The target was the CRISPR-associated endoribonuclease Cas2 from Aquificota.

Target sequence: MAMKNWVIVYDISDNKNRLKVARILKTAGFHIQRSTFYITDMGKNQVEKLVDRLRPYLNEKTDRFFVYPVEDMEVAEGYFIKPWDIFVI

Starting minibinder sequence: SLYEEFMLFLMEKLGLPPPQKVTEKDLDDIEVTVAEAYVEARGEKAKKKAERIGRNIRAMILKFVEEKRAQ

Computed backbone of the complex, before any changes:
């Protein structure tokens, strides 16, 4: 499974859920600013498992949560994960 | 599209103006911010990787901005 980098950006309305999501994300990546995290060197299956751990704290009606792969321009050849493969609304 | 929705949301969270108003300085500032966040998380030994991560995020945003301006 190819290792990639990922950016995560979100809005979570419930304060307790937001803190829980941030705590979990810190185990996998680093905080850039506001509700934006960056994950290095993780396979798609690992990211999917991470998102599955977060689902209980996300509300589709009030929250937004995006996960998107970041192309490495210095070694990138056009290998992309399609945007809809990893989306949480 | 979901890609467009994501990119606009990401730009908003990074404090960037709309694609039509983004400047070179805005992109330079985000590149530095991302790199500094990685160094804060991993230490100065990670500086080269941090700069690469910053450039990759900058390039991602610039590509979208150029696409929107071409429309």
């Amino acid at each position: 499974m190819a290792m990639k980098n990922w950016v995560i950006v979100y809005d979570i309305s419930d304060n307790k859920n937001r803190l829980k999501v941030a705590r979990i994300l810190k185990t996998a990546g680093f905080h850039i600013q506001r509700s934006t995290f960056y994950i290095t060197d993780m396979g798609k299956n690992q990211v999917e498992k991470l998102v599955d751990r977060l689902r209980p704290y996300l509300n589709e009606k009030t929250d937004r949560f995006f996960v998107y792969p970041v192309e490495d321009m210095e070694v990138a050849e056009g290998y992309f994960i399609k945007p809809w493969d990893i989306f949480v609304i | 599209s979901l890609y467009e929705e994501f990119m606009l949301f990401l730009m908003e969270k990074l404090g960037l103006p709309p694609p039509q108003k983004v400047t070179e300085k805005d992109l330079d500032d985000i590149e530095v911010t991302v790199a500094e966040a990685y160094v804060e998380a991993r230490g100065e030994k990670a500086k080269k990787k941090a700069e690469r991560i910053g450039r990759n995020i900058r390039a991602m945003i610039l590509k979208f901005v150029e696409e929107k301006r071409a429309q």

All structures and all changes in binding described here were computed, and none was checked by measurement.

Round 1 introduced Lys13Gln/Leu14Met into the binder's first helix, and the modelled interaction got much weaker. Gln13 still lay against target Val9 but lost the lysine's salt bridge to target Asp11. Met14 kept the contacts with target Gln33 and also reached target Ile32. The lost charge pair may have outweighed the added packing, although the two effects were not separated.

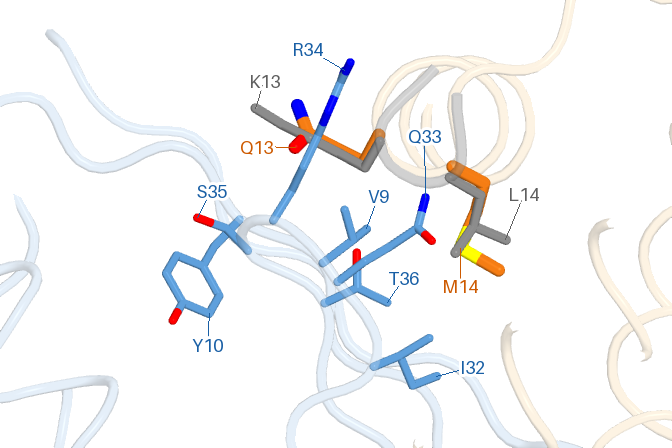
Lys13Gln/Leu14Met near target Val9, Ile32 and Gln33, with old side chains gray, new ones orange and target residues blue. Throughout, dashed lines are the polar contacts of just the one model drawn; the discussion ignores those that don't recur across predictions.

In round 2, Leu14Met/Ala37Asn was predicted to be deleterious relative to the starting design. Met14 traded target Gln33 for target Ile32. In the binder's third helix, Asn37 hydrogen-bonded to the backbone of target Ile32 but gave up the alanine's contact with target Phe30. Binder Leu10 and Val34 also lost their packing, suggesting that a new polar bond did not repay the hydrophobic losses.

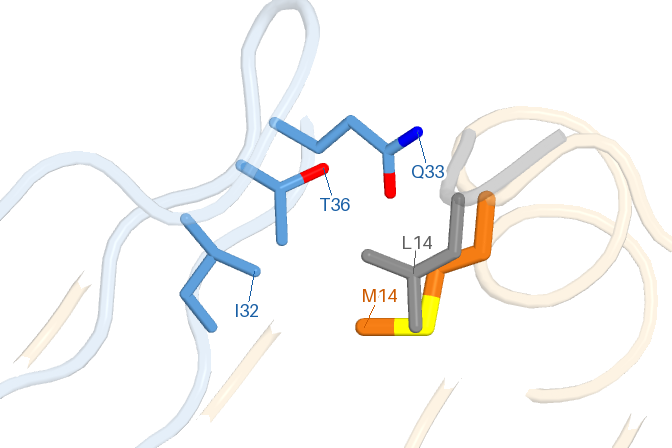
Leu14Met beside target Ile32, Gln33 and Thr36.

Round 3 placed Val34Pro in a binder loop, which greatly weakened the modelled interaction. Val34 had rested against target Ile32, and the variant could not be placed reliably. Proline restricts the backbone, which this loop may have tolerated poorly in the starting sequence.

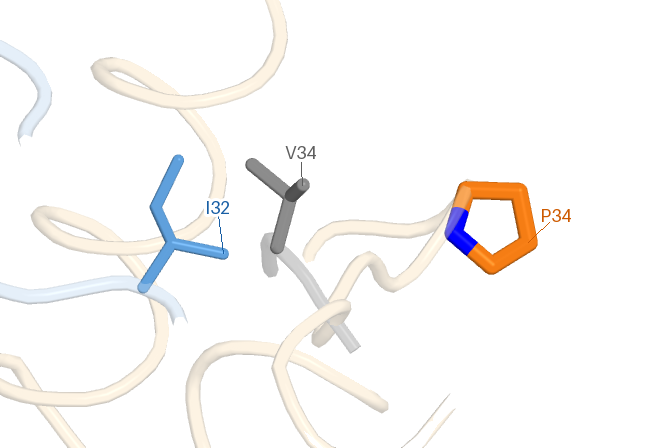
Val34Pro overlaid on the earlier design's pose, beside target Ile32.

Pro18Asp, the loop substitution of round 4, was predicted to be strongly deleterious. Neither residue made steady contact with the target, yet binder Arg52 lost its packing against target Glu74, and binder Arg55 its salt bridge to it. Local contacts did not explain this.

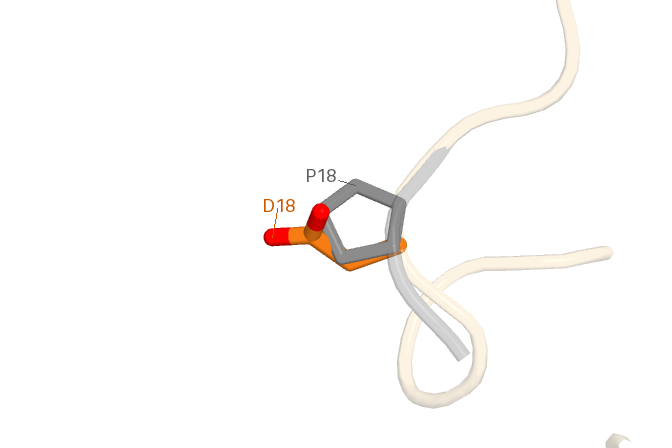
Pro18Asp, with no target residue near enough to be drawn.

With Thr33Glu/Asn56Ile in round 5, the modelled interaction became far weaker. The binder's loop residue Thr33 had only grazed target Ile32 and Gln33, whereas Asn56, in its fourth helix, had hydrogen-bonded to target Asp72 and the backbone of target Met73. An isoleucine side chain cannot make such bonds, but no dependable pose emerged to show the consequences.

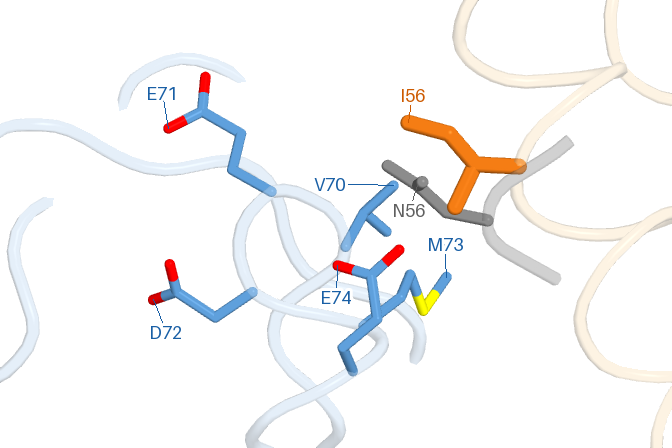
Asn56Ile near target Asp72, Met73 and Glu74.

Round 6 combined Leu14Met/Thr33Glu and was predicted to be highly deleterious. Glu33 gained a hydrogen bond to target Gln33, while Met14 kept its backbone bond to that residue but no longer packed against it. The backbone hydrogen bond between binder Glu12 and target Arg34 also disappeared, so the end of the first helix may have been less well seated.

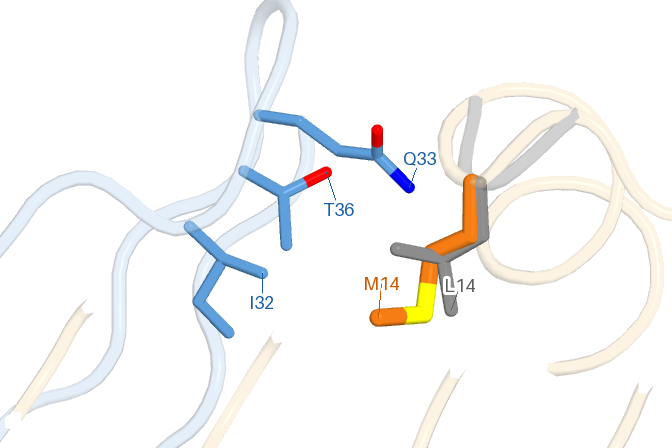
Leu14Met with target Ile32, Gln33 and Thr36.

Round 7 tested Thr33Glu alone, and the modelled interaction got weaker. A glancing contact again became a hydrogen bond to target Gln33, so the contacts did not explain the decline. One possibility was that bringing a carboxylate to the interface cost more in lost hydration than the bond returned.

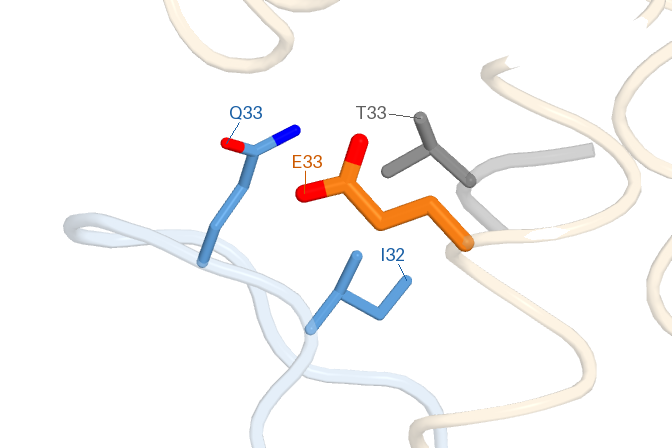
Thr33Glu next to target Ile32 and Gln33.

Asn56Ile by itself, in round 8, was predicted to be strongly deleterious. It removed the amide that bonded to target Asp72 and Met73, and the binder had no trustworthy placement. The starting arrangement probably relied on this polar anchor. The starting design remained the current lead.

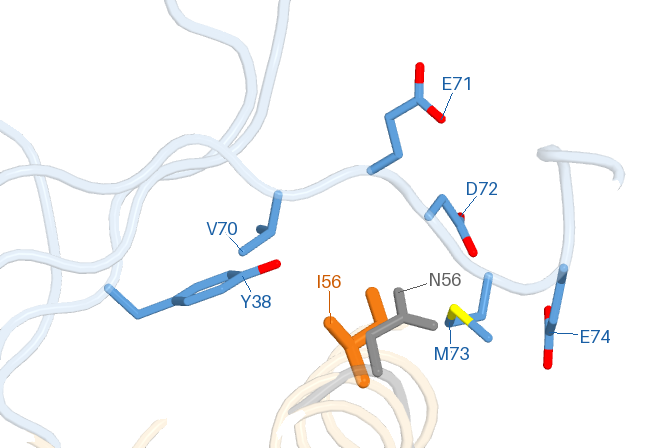
Asn56Ile among target Tyr38, Val70, Asp72 and Met73.

Round 9 brought together Lys13Gln/Val34Pro/Asn56Ile, and the modelled interaction got stronger. The binder shifted on the target. Gln13 stayed against target Val9 and exchanged the salt bridge to target Asp11 for a backbone hydrogen bond to target Arg34. Pro34 met target Phe30, where the valine had met target Ile32, and Ile56 only brushed the surface. Binder Val32 gained target Phe30 and Ile32 as binder Ala37 left them, while binder Leu14 gained target Thr36 and lost its bond to target Gln33.

Each substitution had been predicted to be deleterious alone or in another combination, so the benefit probably came from the new arrangement as a whole. All three were carried into the current lead.

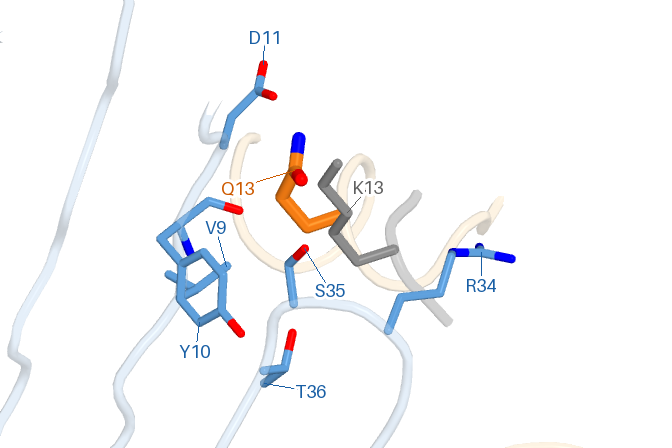
Lys13Gln near target Val9, Asp11 and Arg34.

In round 10, adding Leu2Glu/Leu14Met/Ala37Asn made the modelled interaction far weaker. In the current lead, Leu2 had no steady partner, Leu14 contacted target Arg34 and Thr36, and Ala37 skimmed target Thr27. The variant gave no reliable pose, and the loss could not be assigned to one substitution.

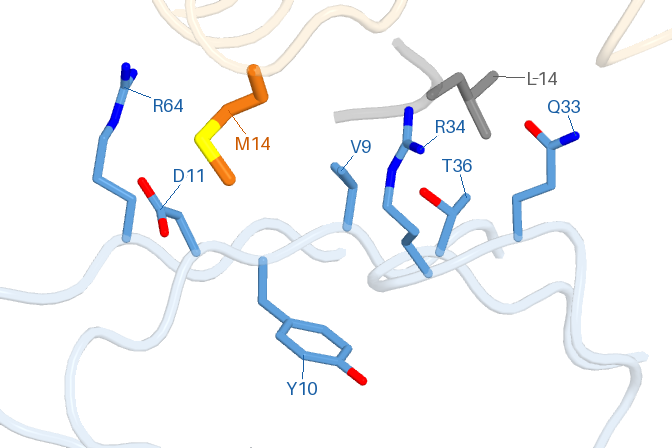
Leu14Met overlaid on the earlier design's pose, near target Gln33, Arg34 and Thr36.

Round 11 isolated Leu2Glu, at the start of the first helix, and it was predicted to be very deleterious. Unlike the leucine, Glu2 lay against target Phe80. Binder Leu14 and Glu31 gained backbone hydrogen bonds to target Gln33, while binder Gln13 lost its bond to target Arg34. A charge may have been poorly suited to the aromatic surface beside position 2.

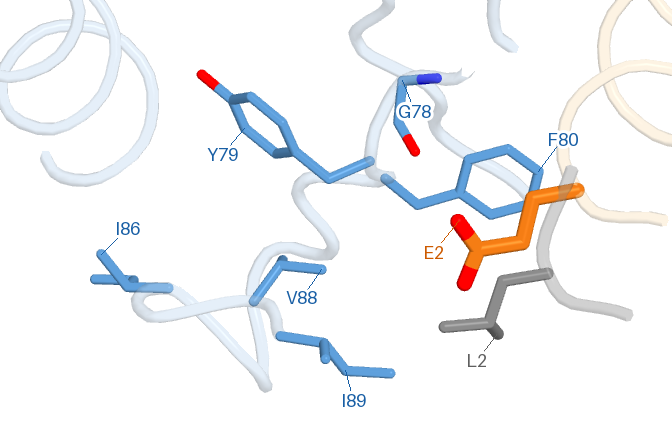
Leu2Glu near target Tyr79, Phe80 and Ile86.

Leu14Met alone, in round 12, sharply weakened the modelled interaction. Leu14 had packed against target Thr36 and made a backbone hydrogen bond to target Arg34. With methionine the binder's position was uncertain, perhaps because the longer, more flexible chain did not fit this particular lead.

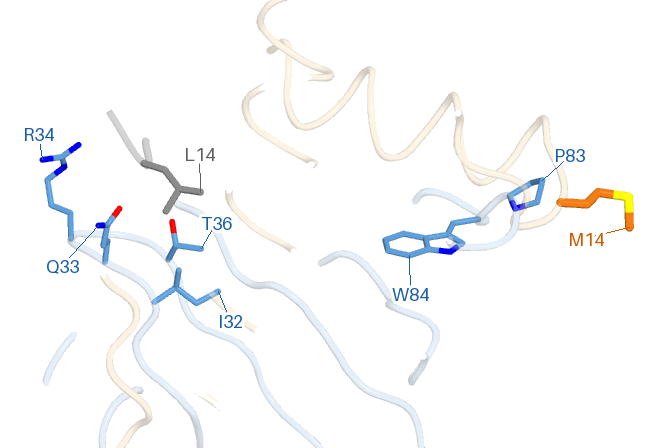
Leu14Met laid onto the earlier design's pose, with target Ile32, Arg34 and Thr36.

For Leu2Glu/Thr33Glu/Ala37Asn in round 13, the prediction was strongly deleterious. Thr33 had paired backbone to backbone with target His31, while Leu2 and Ala37 had little contact. No credible complex was obtained. Leu2Glu had been costly alone, so the share of the other two was unclear.

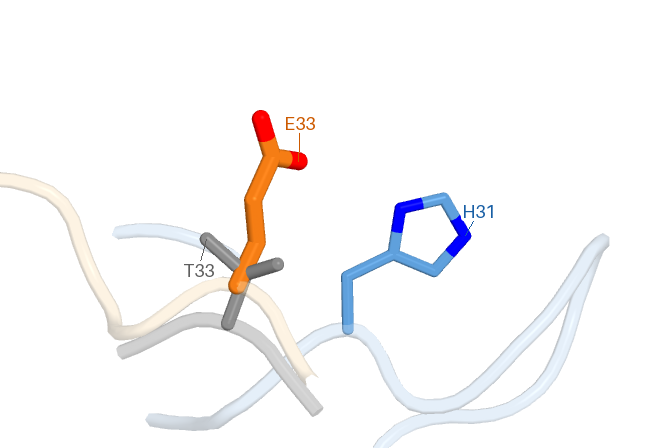
Thr33Glu beside target His31.

Round 14 tried Pro18Asp/Met60Ile, which was predicted to be beneficial. Asp18, like the proline, had no steady partner, and Ile60 in the fourth helix kept the methionine's contact with target Val70. Elsewhere, binder Glu36 formed a backbone-to-backbone hydrogen bond with target Thr27, and binder Ala37 packed against that same residue. Binder Glu5 lost its salt bridge to target Arg64, and binder Gln13 its bond to target Arg34. Better seating of the third helix may have outweighed these losses. Neither substitution could be credited separately, and both joined the current lead.

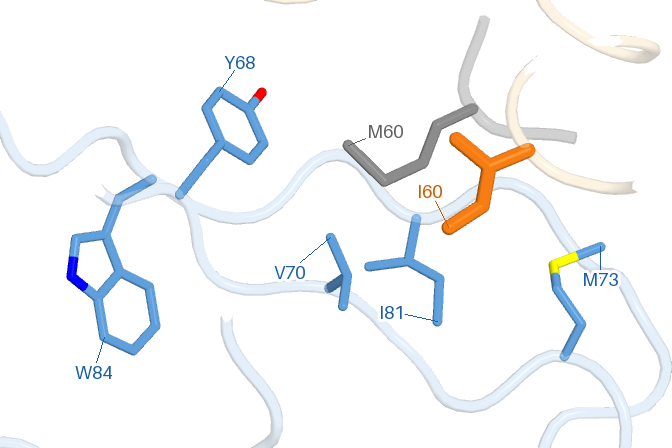
Met60Ile among target Tyr68, Val70 and Met73.

The modelled interaction got much weaker with Glu31Arg/Lys49Pro in round 15. In the binder loop, Arg31 turned a faint contact into a backbone hydrogen bond to target Gln33, while Pro49 kept target Phe30 but lost target Thr40. Binder Glu5 regained its salt bridge, but the new contacts with target Thr27 vanished. Proline, which lacks a backbone amide hydrogen, may have disturbed the fourth helix.

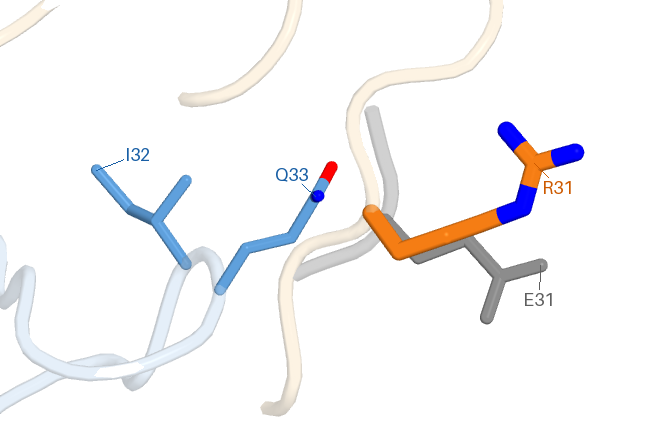
Glu31Arg near target Ile32 and Gln33.

Round 16 applied Leu14Met to the round 14 design and was predicted to be beneficial. Leucine had touched only target Thr36, whereas methionine also packed against target Ile32 and Gln33 and made a backbone hydrogen bond to the latter. Binder Leu10 gained target Thr36, and binder Gln13 gained target Asp11. The background differed from round 12 only by Pro18Asp/Met60Ile, which had apparently made methionine's reach useful. Met14 entered the current lead.

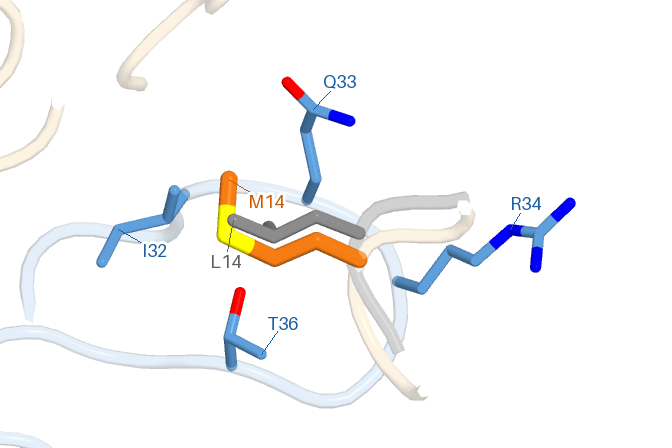
Leu14Met with target Ile32, Gln33, Arg34 and Thr36.

In round 17, Met14Leu/Pro34Val/Ile60Gln left the modelled interaction far weaker. It removed the methionine spanning target Ile32, Gln33 and Thr36 and the proline on target Phe30, and put a polar amide where Ile60 now met target Met73. The variant could not be placed with confidence, and any of the three could have contributed.

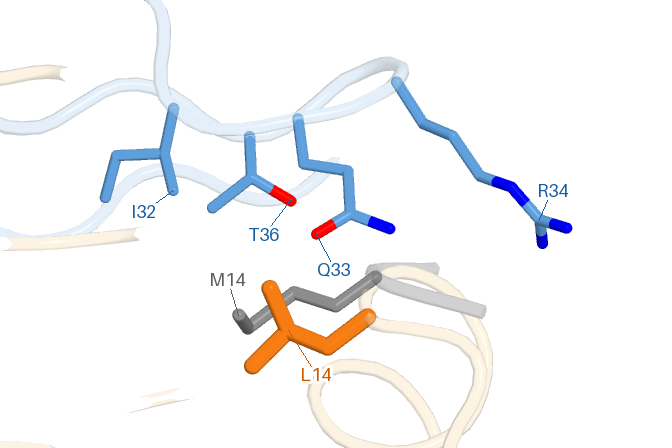
Met14Leu beside target Ile32, Gln33 and Thr36.

Ile57Trp, in the binder's fourth helix, was predicted in round 18 to be highly deleterious. Ile57 had fitted against target Ile32 and Tyr38, but tryptophan found no stable contact and the binder moved. Binder Leu10 lost target Thr36, and binder Glu36 and Ala37 lost target Thr27. The indole was probably too bulky for the site.

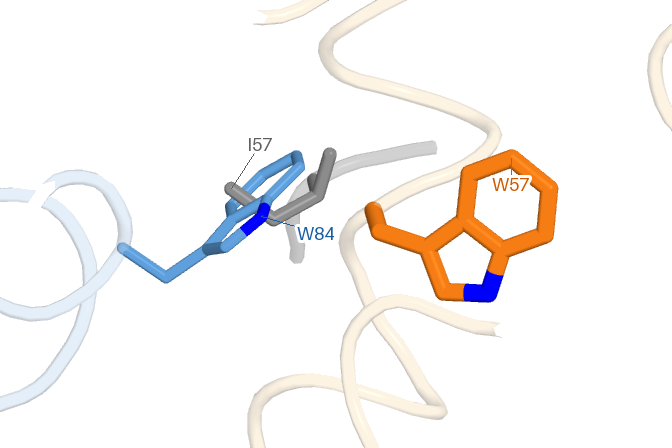
Ile57Trp near target Trp84, with the old binder laid onto the new pose.

The best design overall came from round 16 and carried Lys13Gln/Leu14Met/Pro18Asp/Val34Pro/Asn56Ile/Met60Ile. Its modelled interaction was much stronger than that of the starting design, and its interface was predicted with confidence.

Final sequence: SLYEEFMLFLMEQMGLPDPQKVTEKDLDDIEVTPAEAYVEARGEKAKKKAERIGRIIRAIILKFVEEKRAQ

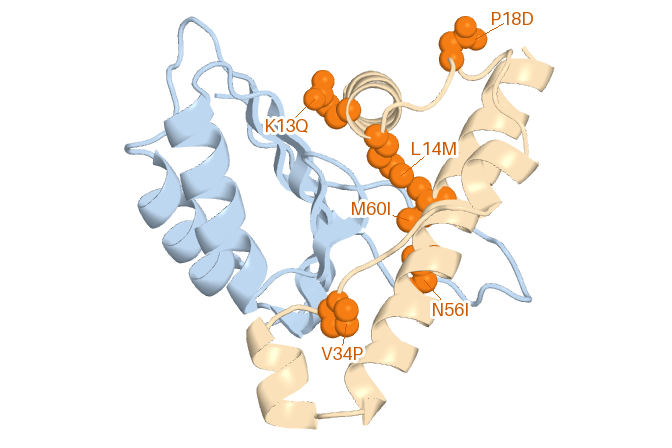
The whole final complex, with the target pale blue, the binder pale orange and side chains that differ from the start as orange spheres.

The predictions favored a binder that covered the target's strands with mostly hydrophobic side chains. In the first helix, aromatic Phe6 and Phe9 lay over target Val9 and Phe66, Leu10 bridged target Val9 and Thr36, and flexible Met14 reached target Ile32 and Gln33. Acidic binder Glu5 paired with target Arg64. Compact nonpolar residues, binder Val32, Pro34, Ile53 and Ile57, covered the patch formed by target Phe30, Ile32 and Tyr38, and binder Ile60 met target Met73. Backbone hydrogen bonds joined binder Thr33 to target His31, and binder Glu36 and Ala37 to target Thr27.

The predictions disfavored glutamate at binder positions 2 and 33 and tryptophan at 57. Combinations containing binder Asn37, Arg31 with Pro49, or Gln60 also fared poorly, though these were never isolated. Binder Gln13, Met14, Asp18, Pro34 and Ile56 were favored only in particular company, so a substitution's predicted effect on one background was a poor guide to its effect on another.